Fitting a nanobody to a helical surface of aldoketomutase

A surface that mixes charged side chains with alanine and glycine poses two chemical problems at once. Charged groups are costly to bury without polar partners, while the smallest residues offer little to grip beyond a methyl group or bare backbone. A nanobody faced such a site, largely helical, on aldoketomutase from Povalibacter. All structures and effects described here were computed, not measured in experiments.

The target sequence was: MHLQYVSFNVPDVERSCDFYIGLLGMSRQGSIDLGNGITETLLGCESAVSAPGAGIILMHDANRDKPYERGNAFSRIIFNVPDIAGMIERLQAAGVRVVKPPTQVESQNLVYALVKDPDGFLVELLESRRR

The starting nanobody was: QVQLQESGGGLVQAGGSLRLSCAKSGRTIYPSFMGWFRQAPGKEREFVAAILRYSGSINYADSVKGRFTILRDKGMNTAYLQMNSLEPEDTAVYYCAAVGPGPGGGGVETFWGQGTQVTVSS

A model of the two together, with the target as the first chain:
Amino acid sequence: MHLQYVSFNVPDVERSCDFYIGLLGMSRQGSIDLGNGITETLLGCESAVSAPGAGIILMHDANRDKPYERGNAFSRIIFNVPDIAGMIERLQAAGVRVVKPPTQVESQNLVYALVKDPDGFLVELLESRRR
Amino acid sequence: QVQLQESGGGLVQAGGSLRLSCAKSGRTIYPSFMGWFRQAPGKEREFVAAILRYSGSINYADSVKGRFTILRDKGMNTAYLQMNSLEPEDTAVYYCAAVGPGPGGGGVETFWGQGTQVTVSS
Repeated sequence: MHLQYVSFNVPDVERSCDFYIGLLGMSRQGSIDLGNGITETLLGCESAVSAPGAGIILMHDANRDKPYERGNAFSRIIFNVPDIAGMIERLQAAGVRVVKPPTQVESQNLVYALVKDPDGFLVELLESRRR
Repeated sequence: QVQLQESGGGLVQAGGSLRLSCAKSGRTIYPSFMGWFRQAPGKEREFVAAILRYSGSINYADSVKGRFTILRDKGMNTAYLQMNSLEPEDTAVYYCAAVGPGPGGGGVETFWGQGTQVTVSS
């Protein structure tokens, strides 16, 4: 058993794609029309839908006019990234809010940062410093 | 190999205008981000302006808002920076940047031009 997708609702799929595809480097694996104006956009770190590893589903309701309520129970999504400094530079240039700049965790040989996605979801970027 | 070539730099009087161009060539990519950075002598490279592929969102550094305008063609093969009301503090080497897939796949990289000099005299 493995986690395949985490799904959440977004008001603007293209804005979310700028963040997750354009800046983070995820791949669009496909989309599903569920009918009644509801679509799913499937994102992963590989282009194939059957590829191993967790992905994200962007849920969109074209008929919805009201904003979504993010709530306070969901914490964050974590990405392991190869170049956290380069990624933060790109994210800042794109106007992404940086909550925590790249910070070394000495005892764990890693660097992490915290940013907000376009809808205020917290995203952690993690770079393991290996020998 | 993705190649970026800036043009349109030069010497201009304070209060003047310049238009920079950046042409993308070599390996075909569809950039998710095209933008401009600059580096003044003795300073770190700083962000100037960028445009995002999917939404078309535009971001400017506070120091250039209202004076500079970023433009692109539909395919993001060419980006422009219209610089108006130039000040001596705008003197720098201006670099074009594009973000897109690396040759190995599995992520994105930033590609840089070689830069074009802009000099604003008082």

Residues were numbered sequentially along each chain, without an antibody numbering scheme. At the start, the binder's CDR2 residues L52, Y54 and S55 gathered around target D18, and S32 in CDR1 hydrogen-bonded to the backbone of target G22. Framework residues F37 and F47 covered target A93, while binder R45 formed a salt bridge with target E89. In CDR3, V99 met target R90. Each mutant was made from the best design so far, called the parent sequence, and compared with it.

The first mutant carried V108L in CDR3, and its predicted binding was stronger. Valine had touched only target G25, whereas leucine also reached target L23. Elsewhere, binder S55 gained contact with target R15. The longer side chain probably covered more nonpolar surface, and L108 entered the parent sequence.

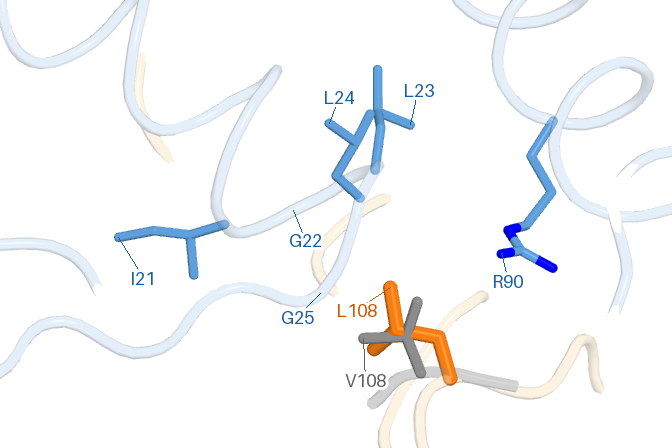
V108L is shown near target L23 and G25, with the old side chain gray, the new one orange and target residues blue. Dashes in these pictures mark polar contacts in a single prediction; only those that persist from model to model count as bonds in the text.

With F33H, Y54K and L108N together, predicted affinity fell sharply. In the parent sequence, CDR1 residue F33 had rested on target A93 and A94, and Y54 had lain across target E14, C17, D18 and I21. The mutant could not be placed reliably, so its contacts were unknown. Making three packing residues more polar may have been costly, but no single edit could be blamed, and none was kept.

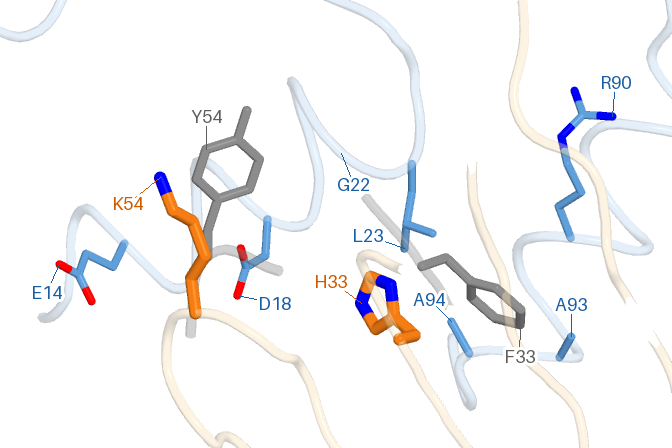
Y54K and F33H are shown with target E14, D18, A93 and A94.

The edit L52V made predicted binding much weaker. Leucine had touched both target D18 and A94, spanning the two helical segments of the site. Valine, shorter and branched nearer the backbone, may have been unable to fill that space, although there was no dependable model of the complex to confirm this. L52 stayed.

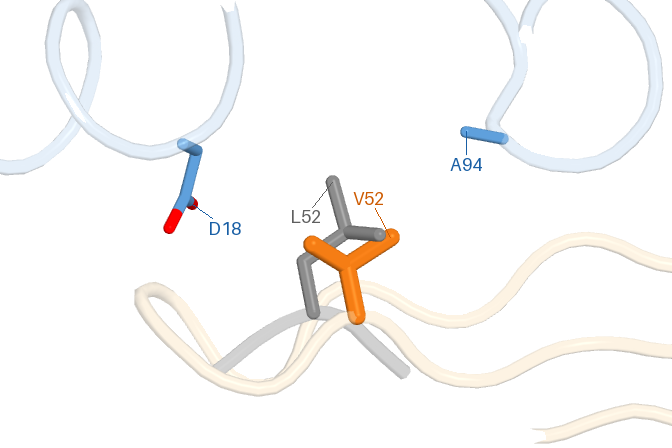
L52V is shown with target D18 and A94.

G100V, in CDR3, left predicted affinity essentially unchanged. Neither glycine nor valine made lasting contact with the target, so the added carbon atoms apparently had little to act on. The edit was not adopted.

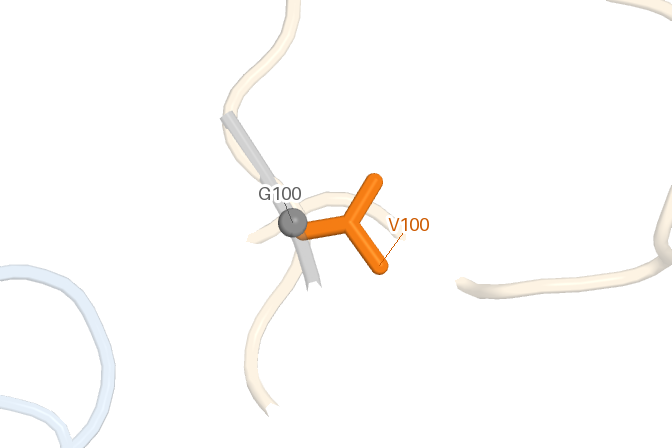
G100V is shown with no target residue near enough to draw.

Combining Y54W, N59I and L108P caused a large fall in predicted affinity. Binder N59, in CDR2, had hydrogen-bonded to the backbone of target A93 and touched target A94 and G95. An isoleucine side chain cannot form such a bond, and tryptophan needs more room than tyrosine. With no trustworthy placement of the mutant, these possibilities could not be separated from the effect of proline, and the parent sequence stood.

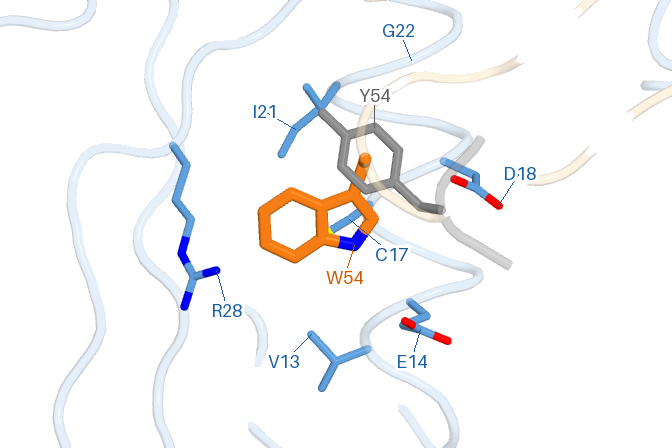
Y54W is shown beside target E14, C17, D18 and I21.

Predicted binding was far weaker with Y54R alone. Arginine kept the contacts with target E14, C17 and D18, including the backbone hydrogen bond to D18, and even added a salt bridge to E14. However, it lost target I21. The likely lesson was that an ion pair competing with water could not repay the loss of an aromatic ring lying against the helix. Tyrosine was retained.

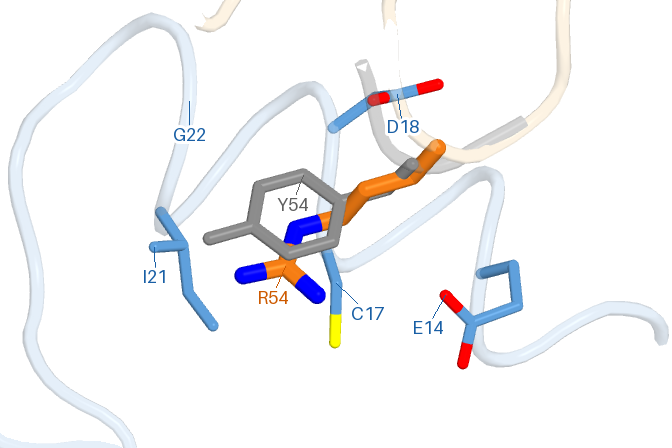
Y54R is shown against target E14, C17, D18 and I21.

The next mutant carried F33Y, G56S and L108Q, and predicted affinity dropped steeply. Y33 added a hydrogen bond to the backbone of target A93, while CDR2 position 56 still only grazed target D18. Q108 formed hydrogen bonds involving backbone with target G22 and R90 but gave up target L23, and binder N59 lost its packing against target A94. New hydrogen bonds replace bonds to water, so these may have gained less than the lost packing cost. All three edits were discarded.

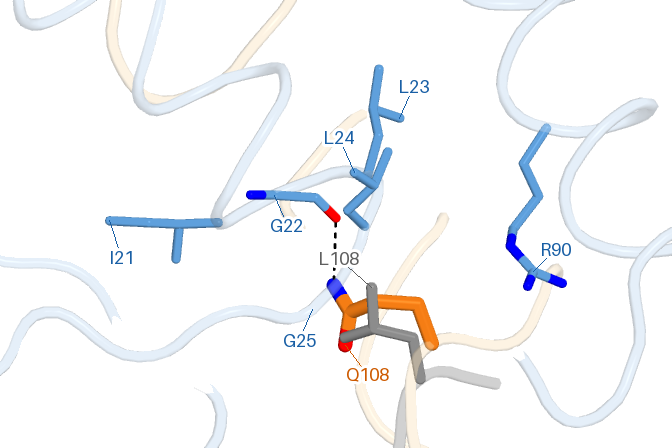
L108Q is shown among target G22, L23, G25 and R90.

When I58T was paired with L108P, predicted affinity rose. Position 58 in CDR2 had no persistent target contact before or after. Proline exchanged target L23 for L24, kept G25 and gained a backbone hydrogen bond to target R90. Its ring may have held CDR3 in a suitable shape, though a contribution from T58 could not be excluded. Both edits joined the parent sequence, and the result suggested that the earlier loss with proline had involved its companion edits.

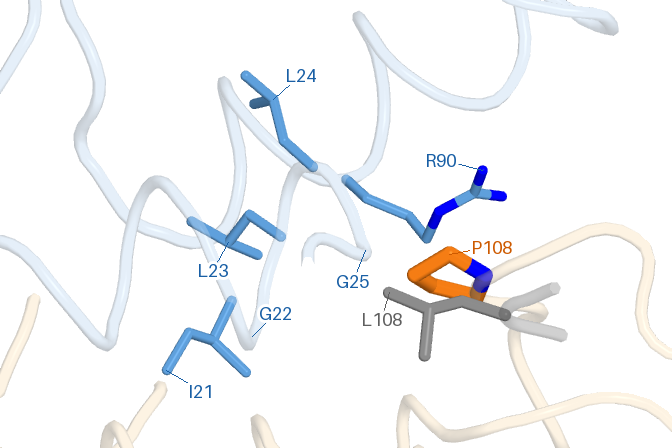
L108P is shown with target L23, L24, G25 and R90.

Y54A with E109T gave much weaker predicted binding. Alanine removed the ring that had covered target E14, C17, D18 and I21, whereas E109 in CDR3 had only brushed target R90. The missing ring was therefore the likelier cause, but the edits were not tested apart and no reliable complex emerged. Neither was carried forward.

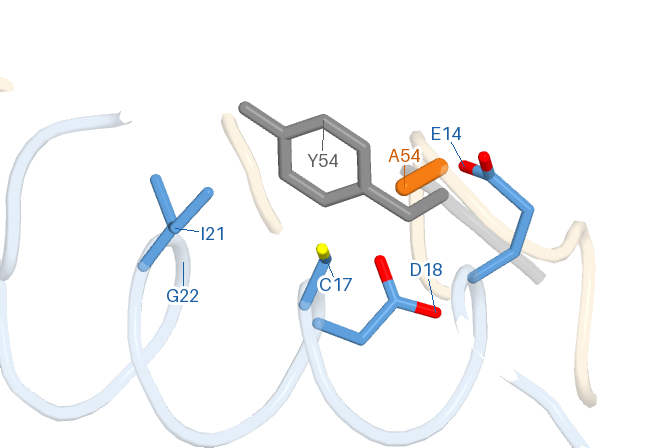
Y54A is shown next to target E14, C17, D18 and I21.

A mutant bearing F33A, V99I and G104S was predicted to bind more strongly. Where V99 had met only target R90, isoleucine also reached target L23, A93 and A94. A33 largely withdrew from that alanine pair, and CDR3 position 104 remained without stable contact. Binder F47 moved from target A93 to A94 and G95, and binder A50 gained target A94. Meanwhile, binder N59 lost its hydrogen bond to target A93 and its packing on A94. Removing the phenyl ring plausibly made room for isoleucine and let its neighbors resettle. The three edits were adopted as a set.

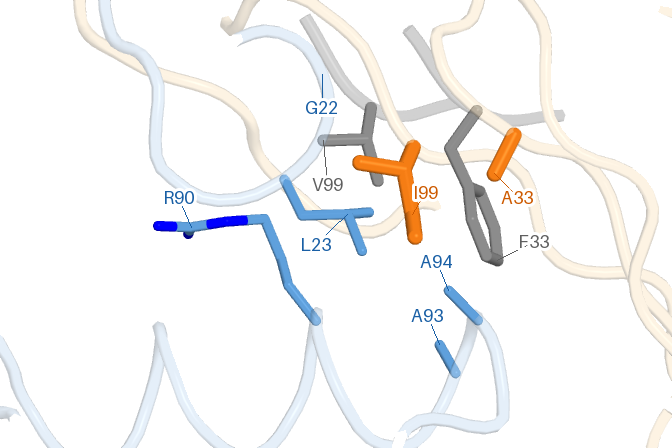
V99I and F33A are shown with target L23, R90, A93 and A94.

Predicted affinity fell greatly with L52F and I99F. Leucine 52 had by then touched only target D18, and phenylalanine added target A94, but F99 lost target L23 and the nanobody shifted. Binder G100 gained a backbone hydrogen bond to target R90, while P108 lost its own along with its contact with target G25. Binder R53 also lost a backbone hydrogen bond to target D18. Together the rings seemed too bulky for the existing fit, and they were rejected.

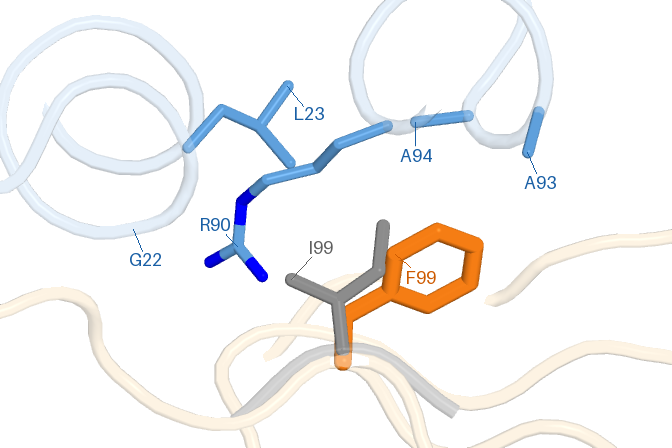
I99F is shown near target L23, R90, A93 and A94.

L52H, S55R and P108T together left predicted binding far weaker. S55 had fitted against target E14 and R15 and held target D18 through both backbone and side-chain hydrogen bonds. Arginine may have been too large for that role, while the other edits put polar groups at two packing positions. The mutant's placement was too uncertain to distinguish these explanations, and the parent sequence was unchanged.

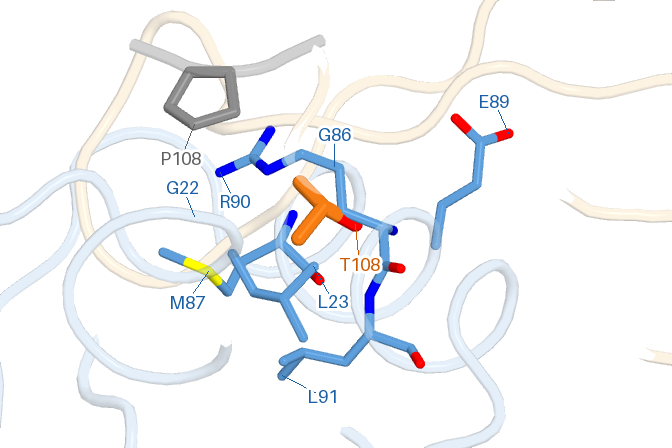
P108T is overlaid on the parent sequence's pose, near target G22, L23, E89 and R90.

The combination of I29V and Y30S in CDR1 with G100V raised predicted affinity. None of these positions held a consistent target contact in either design, so the contacts did not explain the gain. G100V had been neutral by itself in an earlier background, which left its part here uncertain. All three passed into the parent sequence.

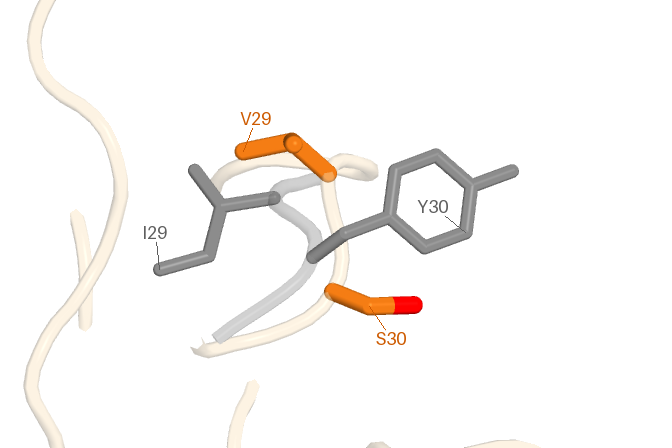
I29V and Y30S are shown with no target residue within drawing distance.

With S32D, Y54V and I99R, predicted binding weakened severely. S32 had hydrogen-bonded to the backbone of target G22, Y54 had covered the helix around target D18, and I99 had occupied a mostly nonpolar patch beside target R90. No convincing complex was obtained. Charge at positions 32 and 99 and loss of the ring were all plausible causes, and the edits were dropped.

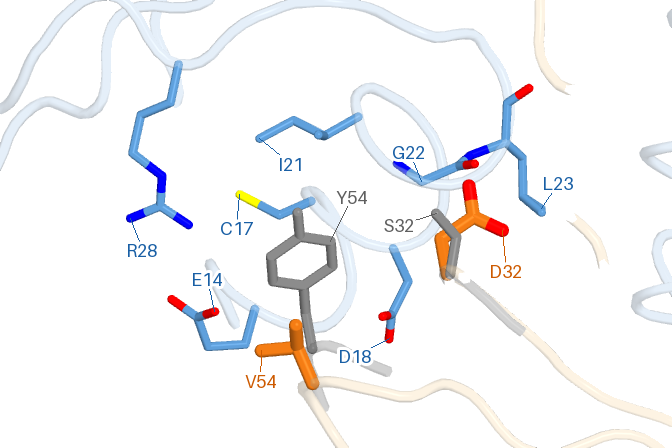
Y54V and S32D are overlaid on the parent sequence's pose, with target E14, D18, I21 and G22.

Introducing G35D, L52N and S55A lowered predicted affinity by a wide margin. G35 in CDR1 had made only glancing contact with target A93, and aspartate may have brought bulk and charge too close to it. The other edits removed leucine's nonpolar surface and serine's hydroxyl from beside target D18. The mutant had no well-defined binding position, and it was set aside.

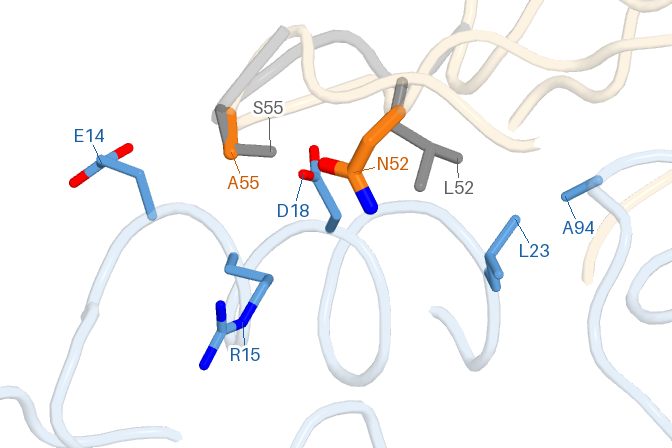
S55A and L52N are overlaid on the parent sequence's pose, with target E14, R15, D18 and A94.

G56A made no appreciable difference to predicted binding. Alanine, like glycine, only skimmed target D18, suggesting that this edge of CDR2 tolerated a methyl group without profiting from it. Glycine remained.

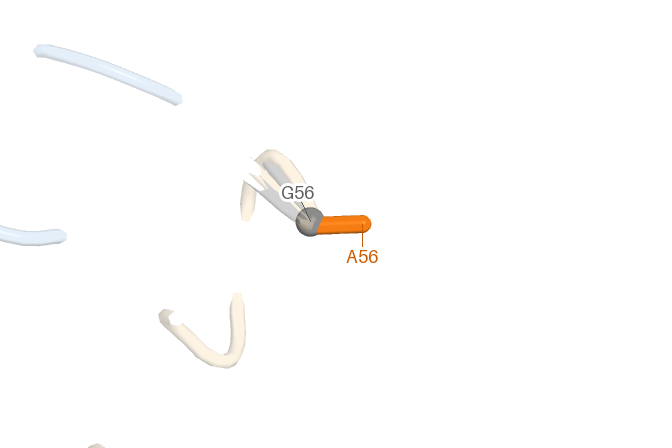
G56A is shown with no target residue close enough to include.

The best design overall thus carried I29V, Y30S, F33A, I58T, V99I, G100V, G104S and V108P. Its predicted binding was far stronger than that of the starting nanobody, and its interface was modelled with confidence.

Its sequence was: QVQLQESGGGLVQAGGSLRLSCAKSGRTVSPSAMGWFRQAPGKEREFVAAILRYSGSTNYADSVKGRFTILRDKGMNTAYLQMNSLEPEDTAVYYCAAIVPGPSGGGPETFWGQGTQVTVSS

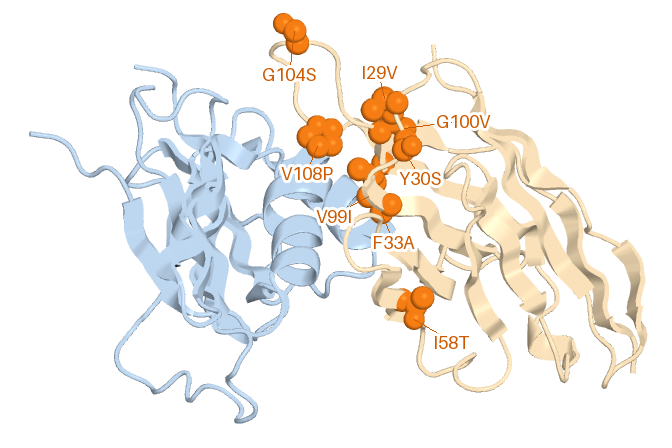
The final complex is shown with the target pale blue, the binder pale orange and side chains that differ from the start as orange spheres.

The predictions favored a binder that kept its CDR2 grip around target D18, with leucine at 52, tyrosine at 54 reaching target I21, and a small hydrogen-bonding serine at 55. Single edits supported the first two choices, whereas S55 was changed only in combination. Binder S32 and N59 supplied hydrogen bonds to the backbone of target G22 and A94, respectively, while binder F37, F47 and A50 covered target A93 to G95. In CDR3, the predictions favored isoleucine at 99, accompanied by alanine at CDR1 position 33, and leucine or proline at 108 beside target G25. They disfavored shortening L52, replacing Y54, enlarging 52 and 99 together, and combinations that traded nonpolar packing for polar or charged groups, even when new hydrogen bonds appeared.